# Nanobody substitutions against RNase P component 2

The target was RNase P component 2 from an unclassified Candidatus Hadarchaeia, possibly a single domain of the protein. The site was a helical face with neighbouring loops and a short stretch of strand. Structures and binding outcomes here all came from computation, with no experimental data behind them.

Target sequence: MRRKRRYIAFEFMGEASKREISWAINHVLHARKMEVDKTMLKLVLYDTDSRRGLLRCGHKQVNEVKAAMLSIKKIGGKEASFVILGVSGTVKAAKRKFLAPA

Starting nanobody: QVQLVESGGGLVQAGGSLRLSCAASERTISDYNMGWFRQAPGKEREFVAAINWSGRYTDYADSVKGRFTISRDNNKNTISLQMNSLKPEDTAVYYCAAGDPEGYYGPPESYDHWGQGTQVTVSS

A model of the two together, with the target as the first chain:
Amino acid sequence: MRRKRRYIAFEFMGEASKREISWAINHVLHARKMEVDKTMLKLVLYDTDSRRGLLRCGHKQVNEVKAAMLSIKKIGGKEASFVILGVSGTVKAAKRKFLAPA
Amino acid sequence: QVQLVESGGGLVQAGGSLRLSCAASERTISDYNMGWFRQAPGKEREFVAAINWSGRYTDYADSVKGRFTISRDNNKNTISLQMNSLKPEDTAVYYCAAGDPEGYYGPPESYDHWGQGTQVTVSS
């Protein structure tokens, strides 16, 4: 089956950089040993001012990846949480629907 | 392009220790997640350890936890793998790799830059 990408739009509550958020998500997925297409997984966008971003993953793993993000309660010893804003097939659509200027 | 060269491999008896080093050049490693992978004859390359760009976070394969320690020195542009309590099943070519900090660190496909490898042989 052809690999299709999905973009999970989220808001992050806590103190962490883009790279720290990416590491935390990847660590949870690695620890859960889920069948995730890990070559498609990438934090493609994160704005530190709005605390909103886009996580790319394979279309078959969206629910598992969302569950992993929602399971995160701490990053770097500090409280953290994610709010899922929505899912889109492209970055452009995700920005328009979920990351519109505040 | 970052270039990676491993060193420190060799022959060691079971129960022994070995320290691998990976020297980076052309670019600093401060913008990369770094990893160690290994490949035994007839097997797929497998994840051993990873360390994030800042050195604050690490992860290990279950088979090496408690025995191996990954570290990095961004000032010397090196990463290391301290291997203790070595077993014959640790015998493999060990590879140093560098990958995008916003990408996944587990699979070899997430790493863009690889060393040529160093042989570790653990005799019984």
């Amino acid at each position: 089956m052809r690999r299709k990408r999905r973009y999970i739009a989220f808001e992050f509550m806590g103190e962490a950089s883009k790279r720290e958020i990416s590491w935390a998500i990847n660590h949870v997925l690695h620890a859960r040993k889920m069948e995730v297409d890990k070559t498609m997984l990438k934090l493609v966008l994160y704005d530190t001012d709005s605390r909103r971003g886009l996580l790319r993953c394979g279309h078959k793993q969206v629910n598992e990846v969302k569950a992993a993000m929602l399971s995160i309660k701490k990053i770097g010893g500090k409280e953290a949480s994610f709010v899922i804003l929505g899912v889109s097939g492209t970055v452009k659509a995700a920005k328009r629907k979920f990351l519109a200027p505040a | 392009q970052v270039q990676l060269v491993e060193s420190g491999g060799g022959l060691v008896q079971a129960g022994g220790s070995l320290r691998l080093s990976c020297a980076a050049s052309e670019r600093t490693i401060s913008d990369y997640n770094m990893g160690w992978f290994r490949q035994a004859p007839g097997k797929e390359r497998e994840f051993v350890a990873a360390i994030n760009w800042s050195g604050r976070y690490t992860d290990y394969a279950d088979s090496v936890k408690g025995r191996f320690t990954i570290s990095r020195d961004n000032n010397k542009n090196t990463i290391s793998l301290q291997m203790n309590s070595l077993k014959p099943e640790d015998t493999a070519v060990y590879y140093c790799a560098a990958g995008d900090p916003e990408g996944y660190y587990g699979p070899p496909e997430s790493y863009d830059h690889w060393g040529q490898g160093t042989q570790v042989t653990v005799s019984s």

The target's helical face ran from Lys18 to His30 and included Arg19, Trp23 and Asn26. Nearby lay its loop residues Lys38, Thr39 and Leu41 and strand residues Lys42 and Leu43. Numbering is sequential along each chain and follows no antibody scheme.

1. E102G removed a CDR3 side chain that lay against target Lys18 and Arg19 and formed a salt bridge with the latter. Its backbone hydrogen-bonded to target Ser22 and Leu43. Predicted binding was reduced relative to the starting design, and no reliable pose emerged. Lost packing and a floppier loop could both have contributed.

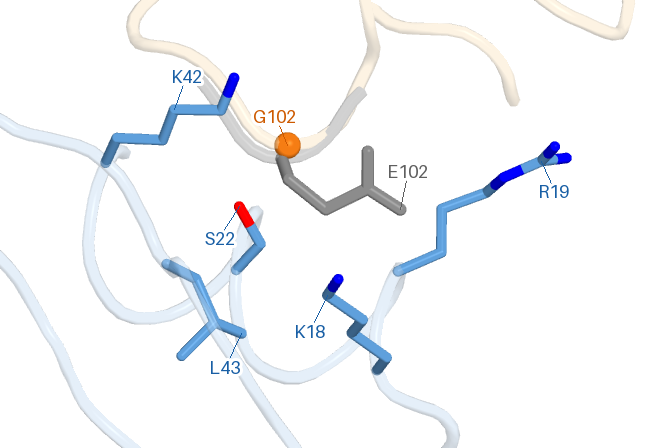
E102G beside target Lys18, Arg19, Ser22 and Leu43, with the old side chain gray, the new one orange and target residues blue. Only one of the repeated predictions is pictured each time, with dashes for its possible hydrogen bonds; the discussion ignores those that don't recur across predictions.

2. N33S and G103A changed a CDR1 asparagine resting on target Trp23 and a CDR3 glycine whose backbone hydrogen-bonded to target Asn26. The predicted effect was negative. The binder could not be placed with confidence, and neither substitution could be blamed alone.

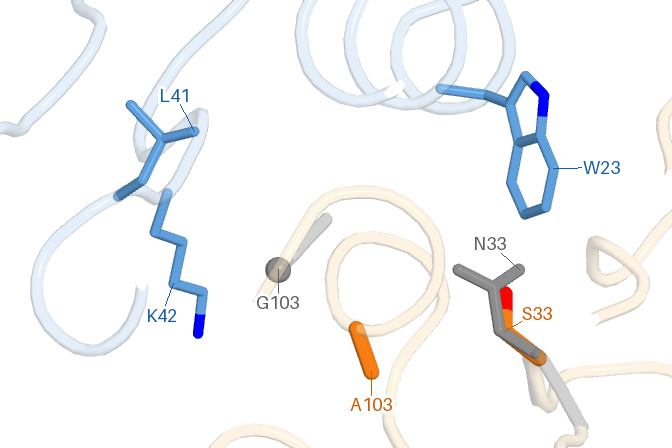
N33S and G103A laid onto the earlier pose, with target Trp23, Leu41 and Lys42.

3. Y104E replaced a CDR3 tyrosine that packed against target Asn26, Lys38 and Leu41 and hydrogen-bonded to the lysine. This reduced predicted binding and left the pose uncertain. A negative charge near Lys38 apparently could not make up for the ring.

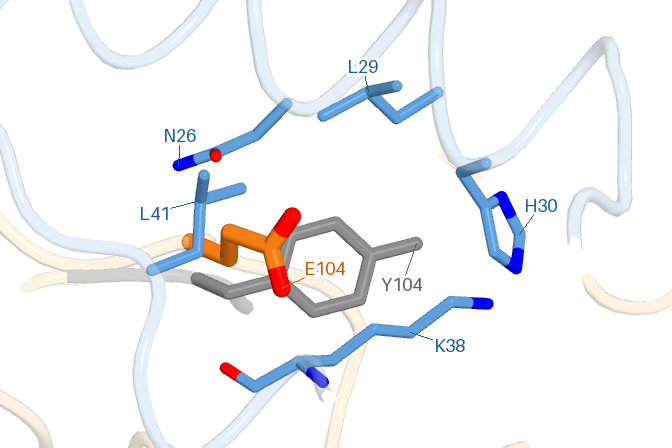
Y104E laid onto the earlier pose, with target Asn26, Lys38 and Leu41.

4. Y105I exchanged the next tyrosine, which lay across target Trp23, Asn26 and His27 and hydrogen-bonded to His27. Predicted binding was reduced, so the starting design remained the running best. No dependable pose resulted, perhaps because a branched aliphatic group fitted this surface less well than a flat ring.

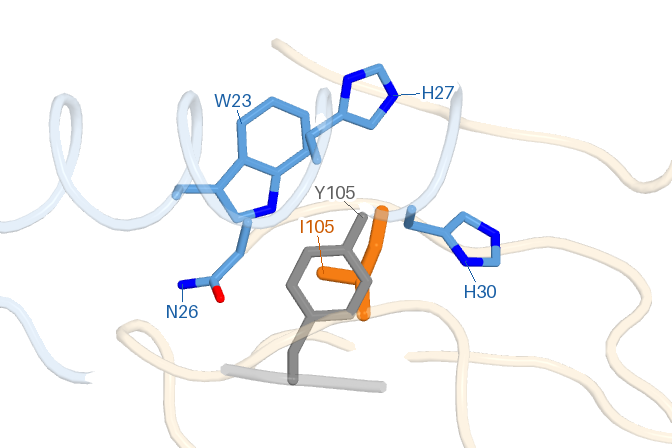
Y105I with target Trp23, Asn26, His27 and His30.

5. P107V replaced a CDR3 proline resting against target Lys38. Predicted binding was greatly improved, and the variant became the running best. Val107 reached both Lys38 and Thr39. Binder Glu102 gained packing with target Leu43, as did binder Tyr105 with target His30, while binder Asp59 moved its hydrogen bond from His30 to His27. Releasing the proline's constraint may have let the loop settle more closely.

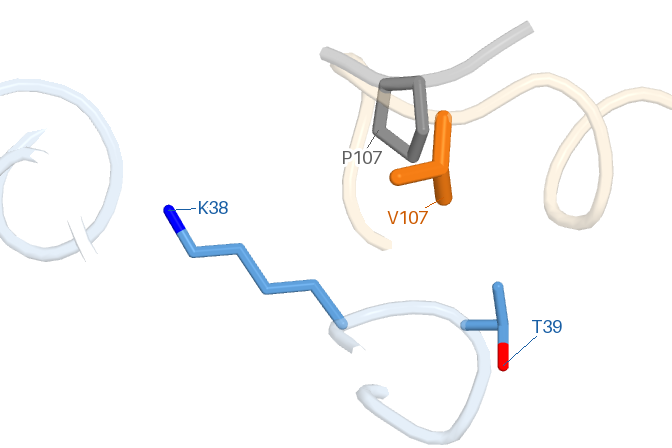
P107V with target Lys38 and Thr39.

6. E102Y and Y105H came together. Binder Glu102 now lay against target Lys18, Lys42 and Leu43, while binder Tyr105 covered target Trp23, Asn26, His27 and His30. The predicted effect was strongly positive, and both were carried forward. Tyr102 packed against Lys18 and Arg19, keeping the backbone bonds to Ser22 and Leu43, and His105 touched just Trp23 and Asn26. Binder Trp53 also gained contact with Trp23. An aromatic ring can lie along lysine and arginine side chains, which might have helped at 102, but this trial alone could not apportion credit.

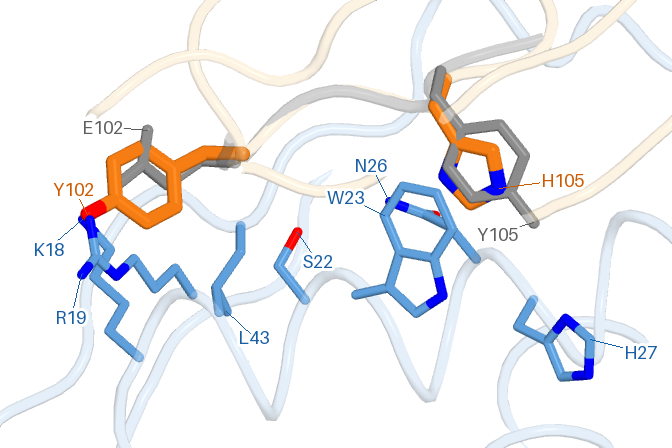
E102Y and Y105H with target Lys18, Arg19, Trp23, Asn26 and Leu43.

7. H105Y restored tyrosine where histidine touched target Trp23 and Asn26. Predicted binding was essentially unchanged, and His105 stayed. The larger ring regained target His27 and His30 without evident benefit, which pointed to E102Y as the main source of the preceding gain.

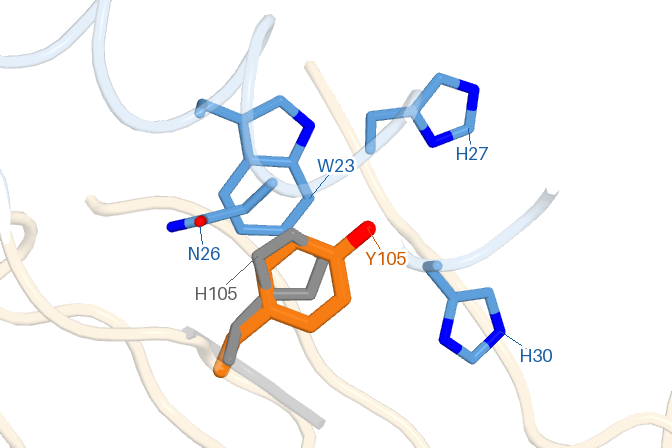
H105Y with target Trp23, Asn26, His27 and His30.

8. G106L added a side chain at a CDR3 position with no persistent target contact. The result was sharply reduced predicted binding. Leu106 reached target His30, but binder Phe47 and Tyr104 lost their contacts with that histidine. The leucine probably displaced better partners or strained the loop, and new hydrogen bonds to target Leu41 and Asn26 did not compensate.

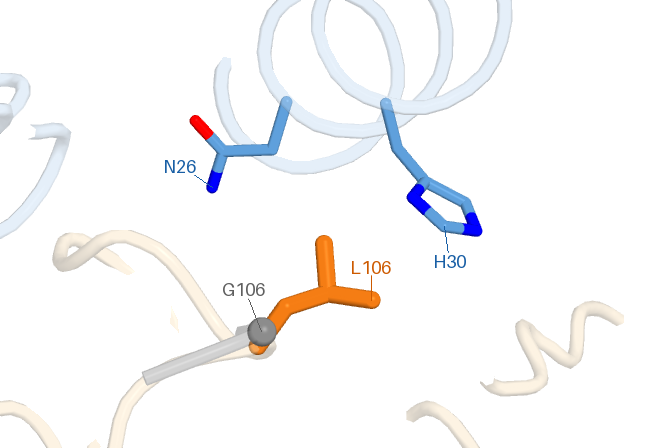
G106L with target Asn26 and His30.

9. D31Y and Y102I replaced a CDR1 aspartate salt-bridged to target Arg19 and the tyrosine lying against target Lys18 and Arg19. The predicted effect was strongly negative, with no trustworthy pose. Disturbing both charge pairing and packing around Arg19 was a plausible cause, though the substitutions were not separated.

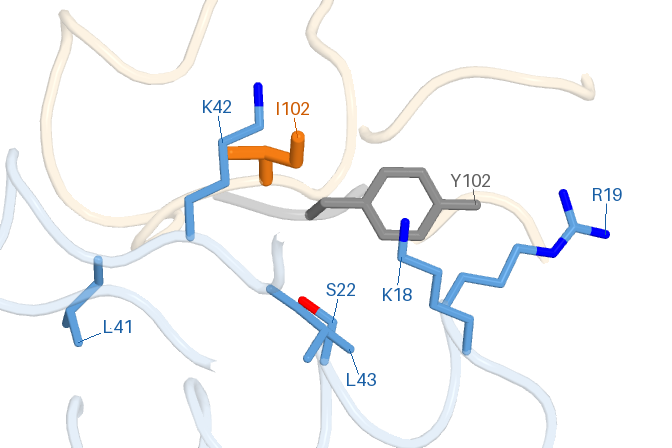
Y102I laid onto the earlier pose, with target Lys18, Arg19, Ser22 and Leu43.

10. N52S shortened a CDR2 residue touching target Trp23. It left predicted binding about the same and was not kept. Serine still met Trp23, suggesting that either small polar residue sufficed. Binder Asp59 also reached that ring, and binder Arg56 gained a hydrogen bond to the backbone of target Gly76.

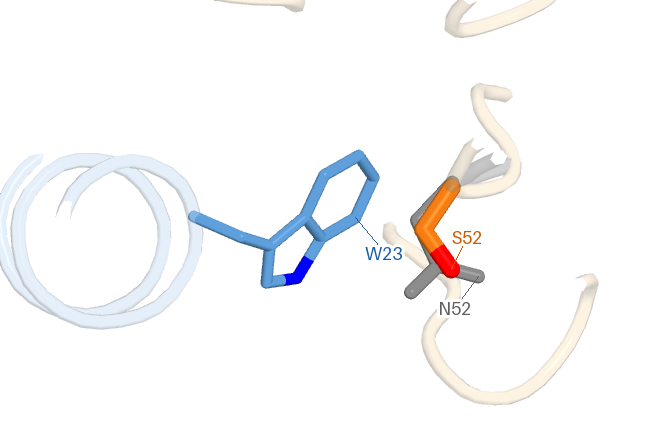
N52S with target Trp23.

11. Y104A removed a ring that by now contacted target Asn26, His30, Lys38 and Leu41, with hydrogen bonds to His30 and Lys38. Predicted binding was greatly reduced. Alanine retained only the packing with Lys38 and Leu41. Together with Y104E, this suggested that the tyrosine's reach from the target's helix to its loop mattered.

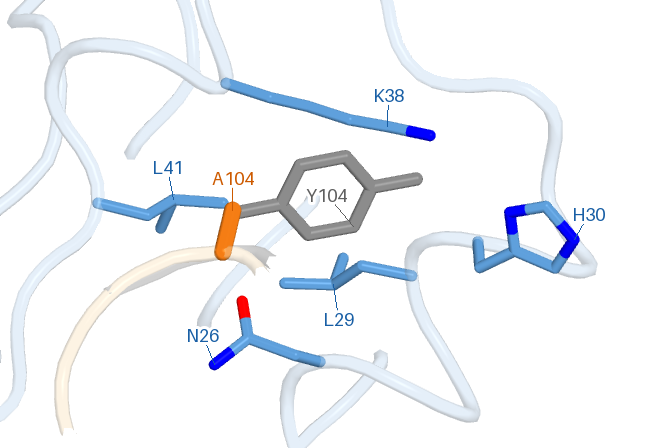
Y104A with target Asn26, His30, Lys38 and Leu41.

12. R56K exchanged a CDR2 arginine that only grazed target Gly76. The predicted effect was neutral, and arginine was retained. Lysine made no lasting target contact, consistent with a peripheral position.

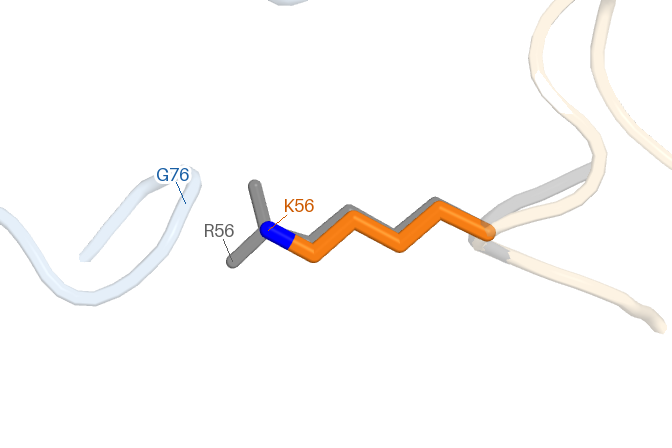
R56K with target Gly76.

13. A50K put a long, charged side chain in CDR2 where alanine just brushed target Trp23. Predicted binding was severely reduced, and the binder's placement became uncertain. There was probably too little room for lysine, or too little water for its charge.

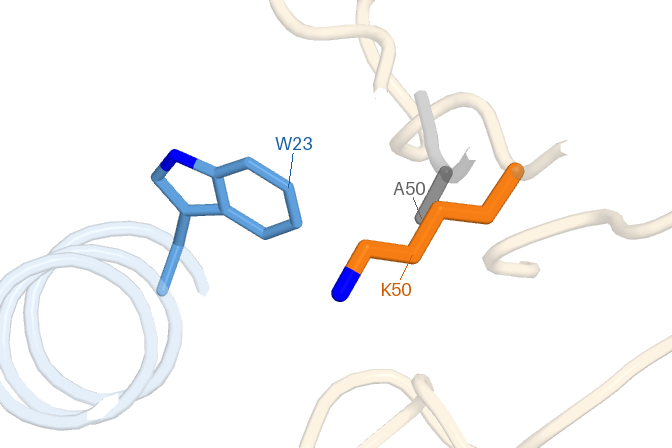
A50K with target Trp23.

14. N52W and H105L changed an asparagine touching target Trp23 and a histidine touching target Trp23 and Asn26. Together they had a strongly negative predicted effect and yielded no convincing pose. Crowding at 52, loss of the ring at 105, or both could have been responsible.

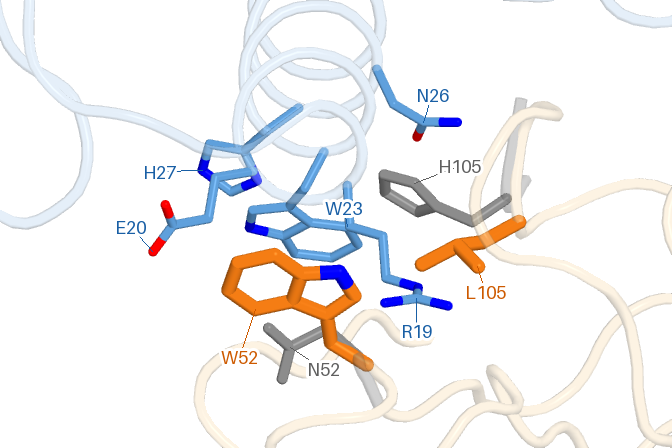
N52W and H105L with target Arg19, Glu20, Trp23, Asn26 and His27.

15. H105I replaced the same histidine against target Trp23 and Asn26, this time alone. Predicted binding fell far below that of the running best. There was no reliable pose to inspect, but isoleucine had now lost to both tyrosine and histidine, suggesting a preference for a flat ring with a polar group.

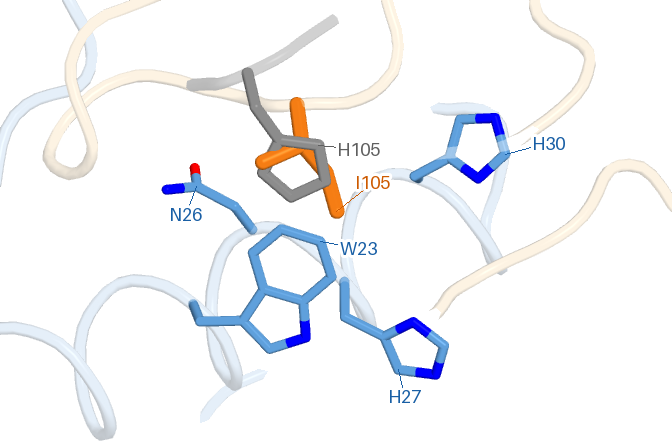
H105I with target Trp23, Asn26, His27 and His30.

16. A50V enlarged the alanine that lightly touched target Trp23. Predicted binding was improved, and valine was kept. Val50 packed against Trp23, plausibly filling a small nonpolar space unsuited to lysine. Binder His105 gained contact with target His30 and a backbone hydrogen bond to target Asn26, while binder Gly103 and Tyr104 lost their hydrogen bonds to Asn26 and His30, respectively.

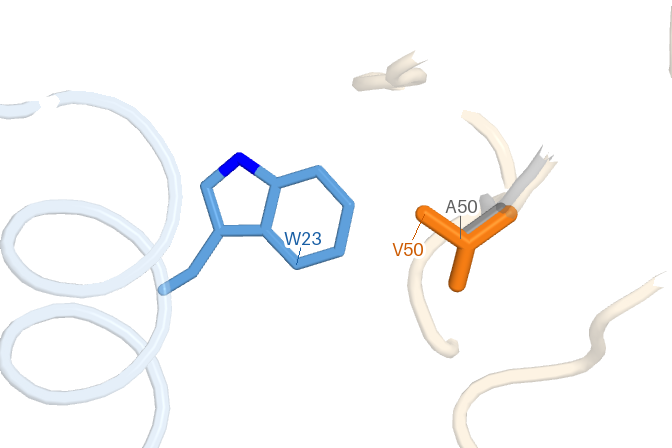
A50V with target Trp23.

The best design overall carried A50V, E102Y, Y105H and P107V. Its predicted binding was greatly improved over the start, and its interface was modelled with confidence.

Final nanobody: QVQLVESGGGLVQAGGSLRLSCAASERTISDYNMGWFRQAPGKEREFVAVINWSGRYTDYADSVKGRFTISRDNNKNTISLQMNSLKPEDTAVYYCAAGDPYGYHGVPESYDHWGQGTQVTVSS

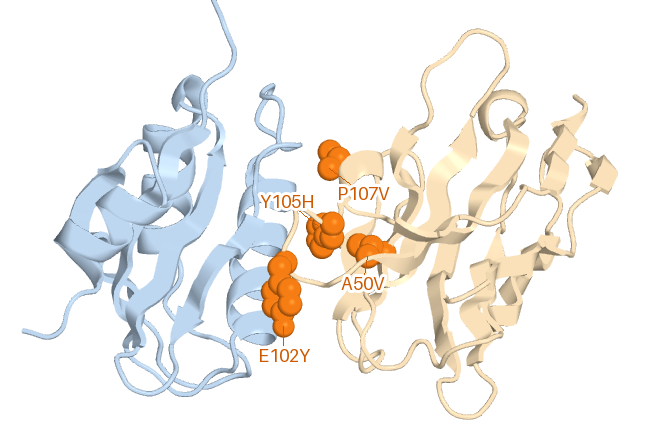
The whole final complex, with the target pale blue, the binder pale orange and the side chains that differ from the start as orange spheres.

Against this target, the predictions favored aromatic residues in CDR3: Tyr102 against target Lys18 and Arg19, Tyr104 spanning helix and loop, and histidine or tyrosine at 105 over target Trp23 and Asn26. They preferred valine to proline at binder position 107, beside target Thr39. Around Trp23 they favored compact binder side chains, with valine at 50 and asparagine or serine at 52. The salt bridges from binder Asp31 and Asp62 to target Arg19 and Lys33 persisted, though neither was tested alone. The predictions argued against glycine at binder position 102, alanine or glutamate at 104, isoleucine at 105, leucine in place of Gly106, and lysine at 50.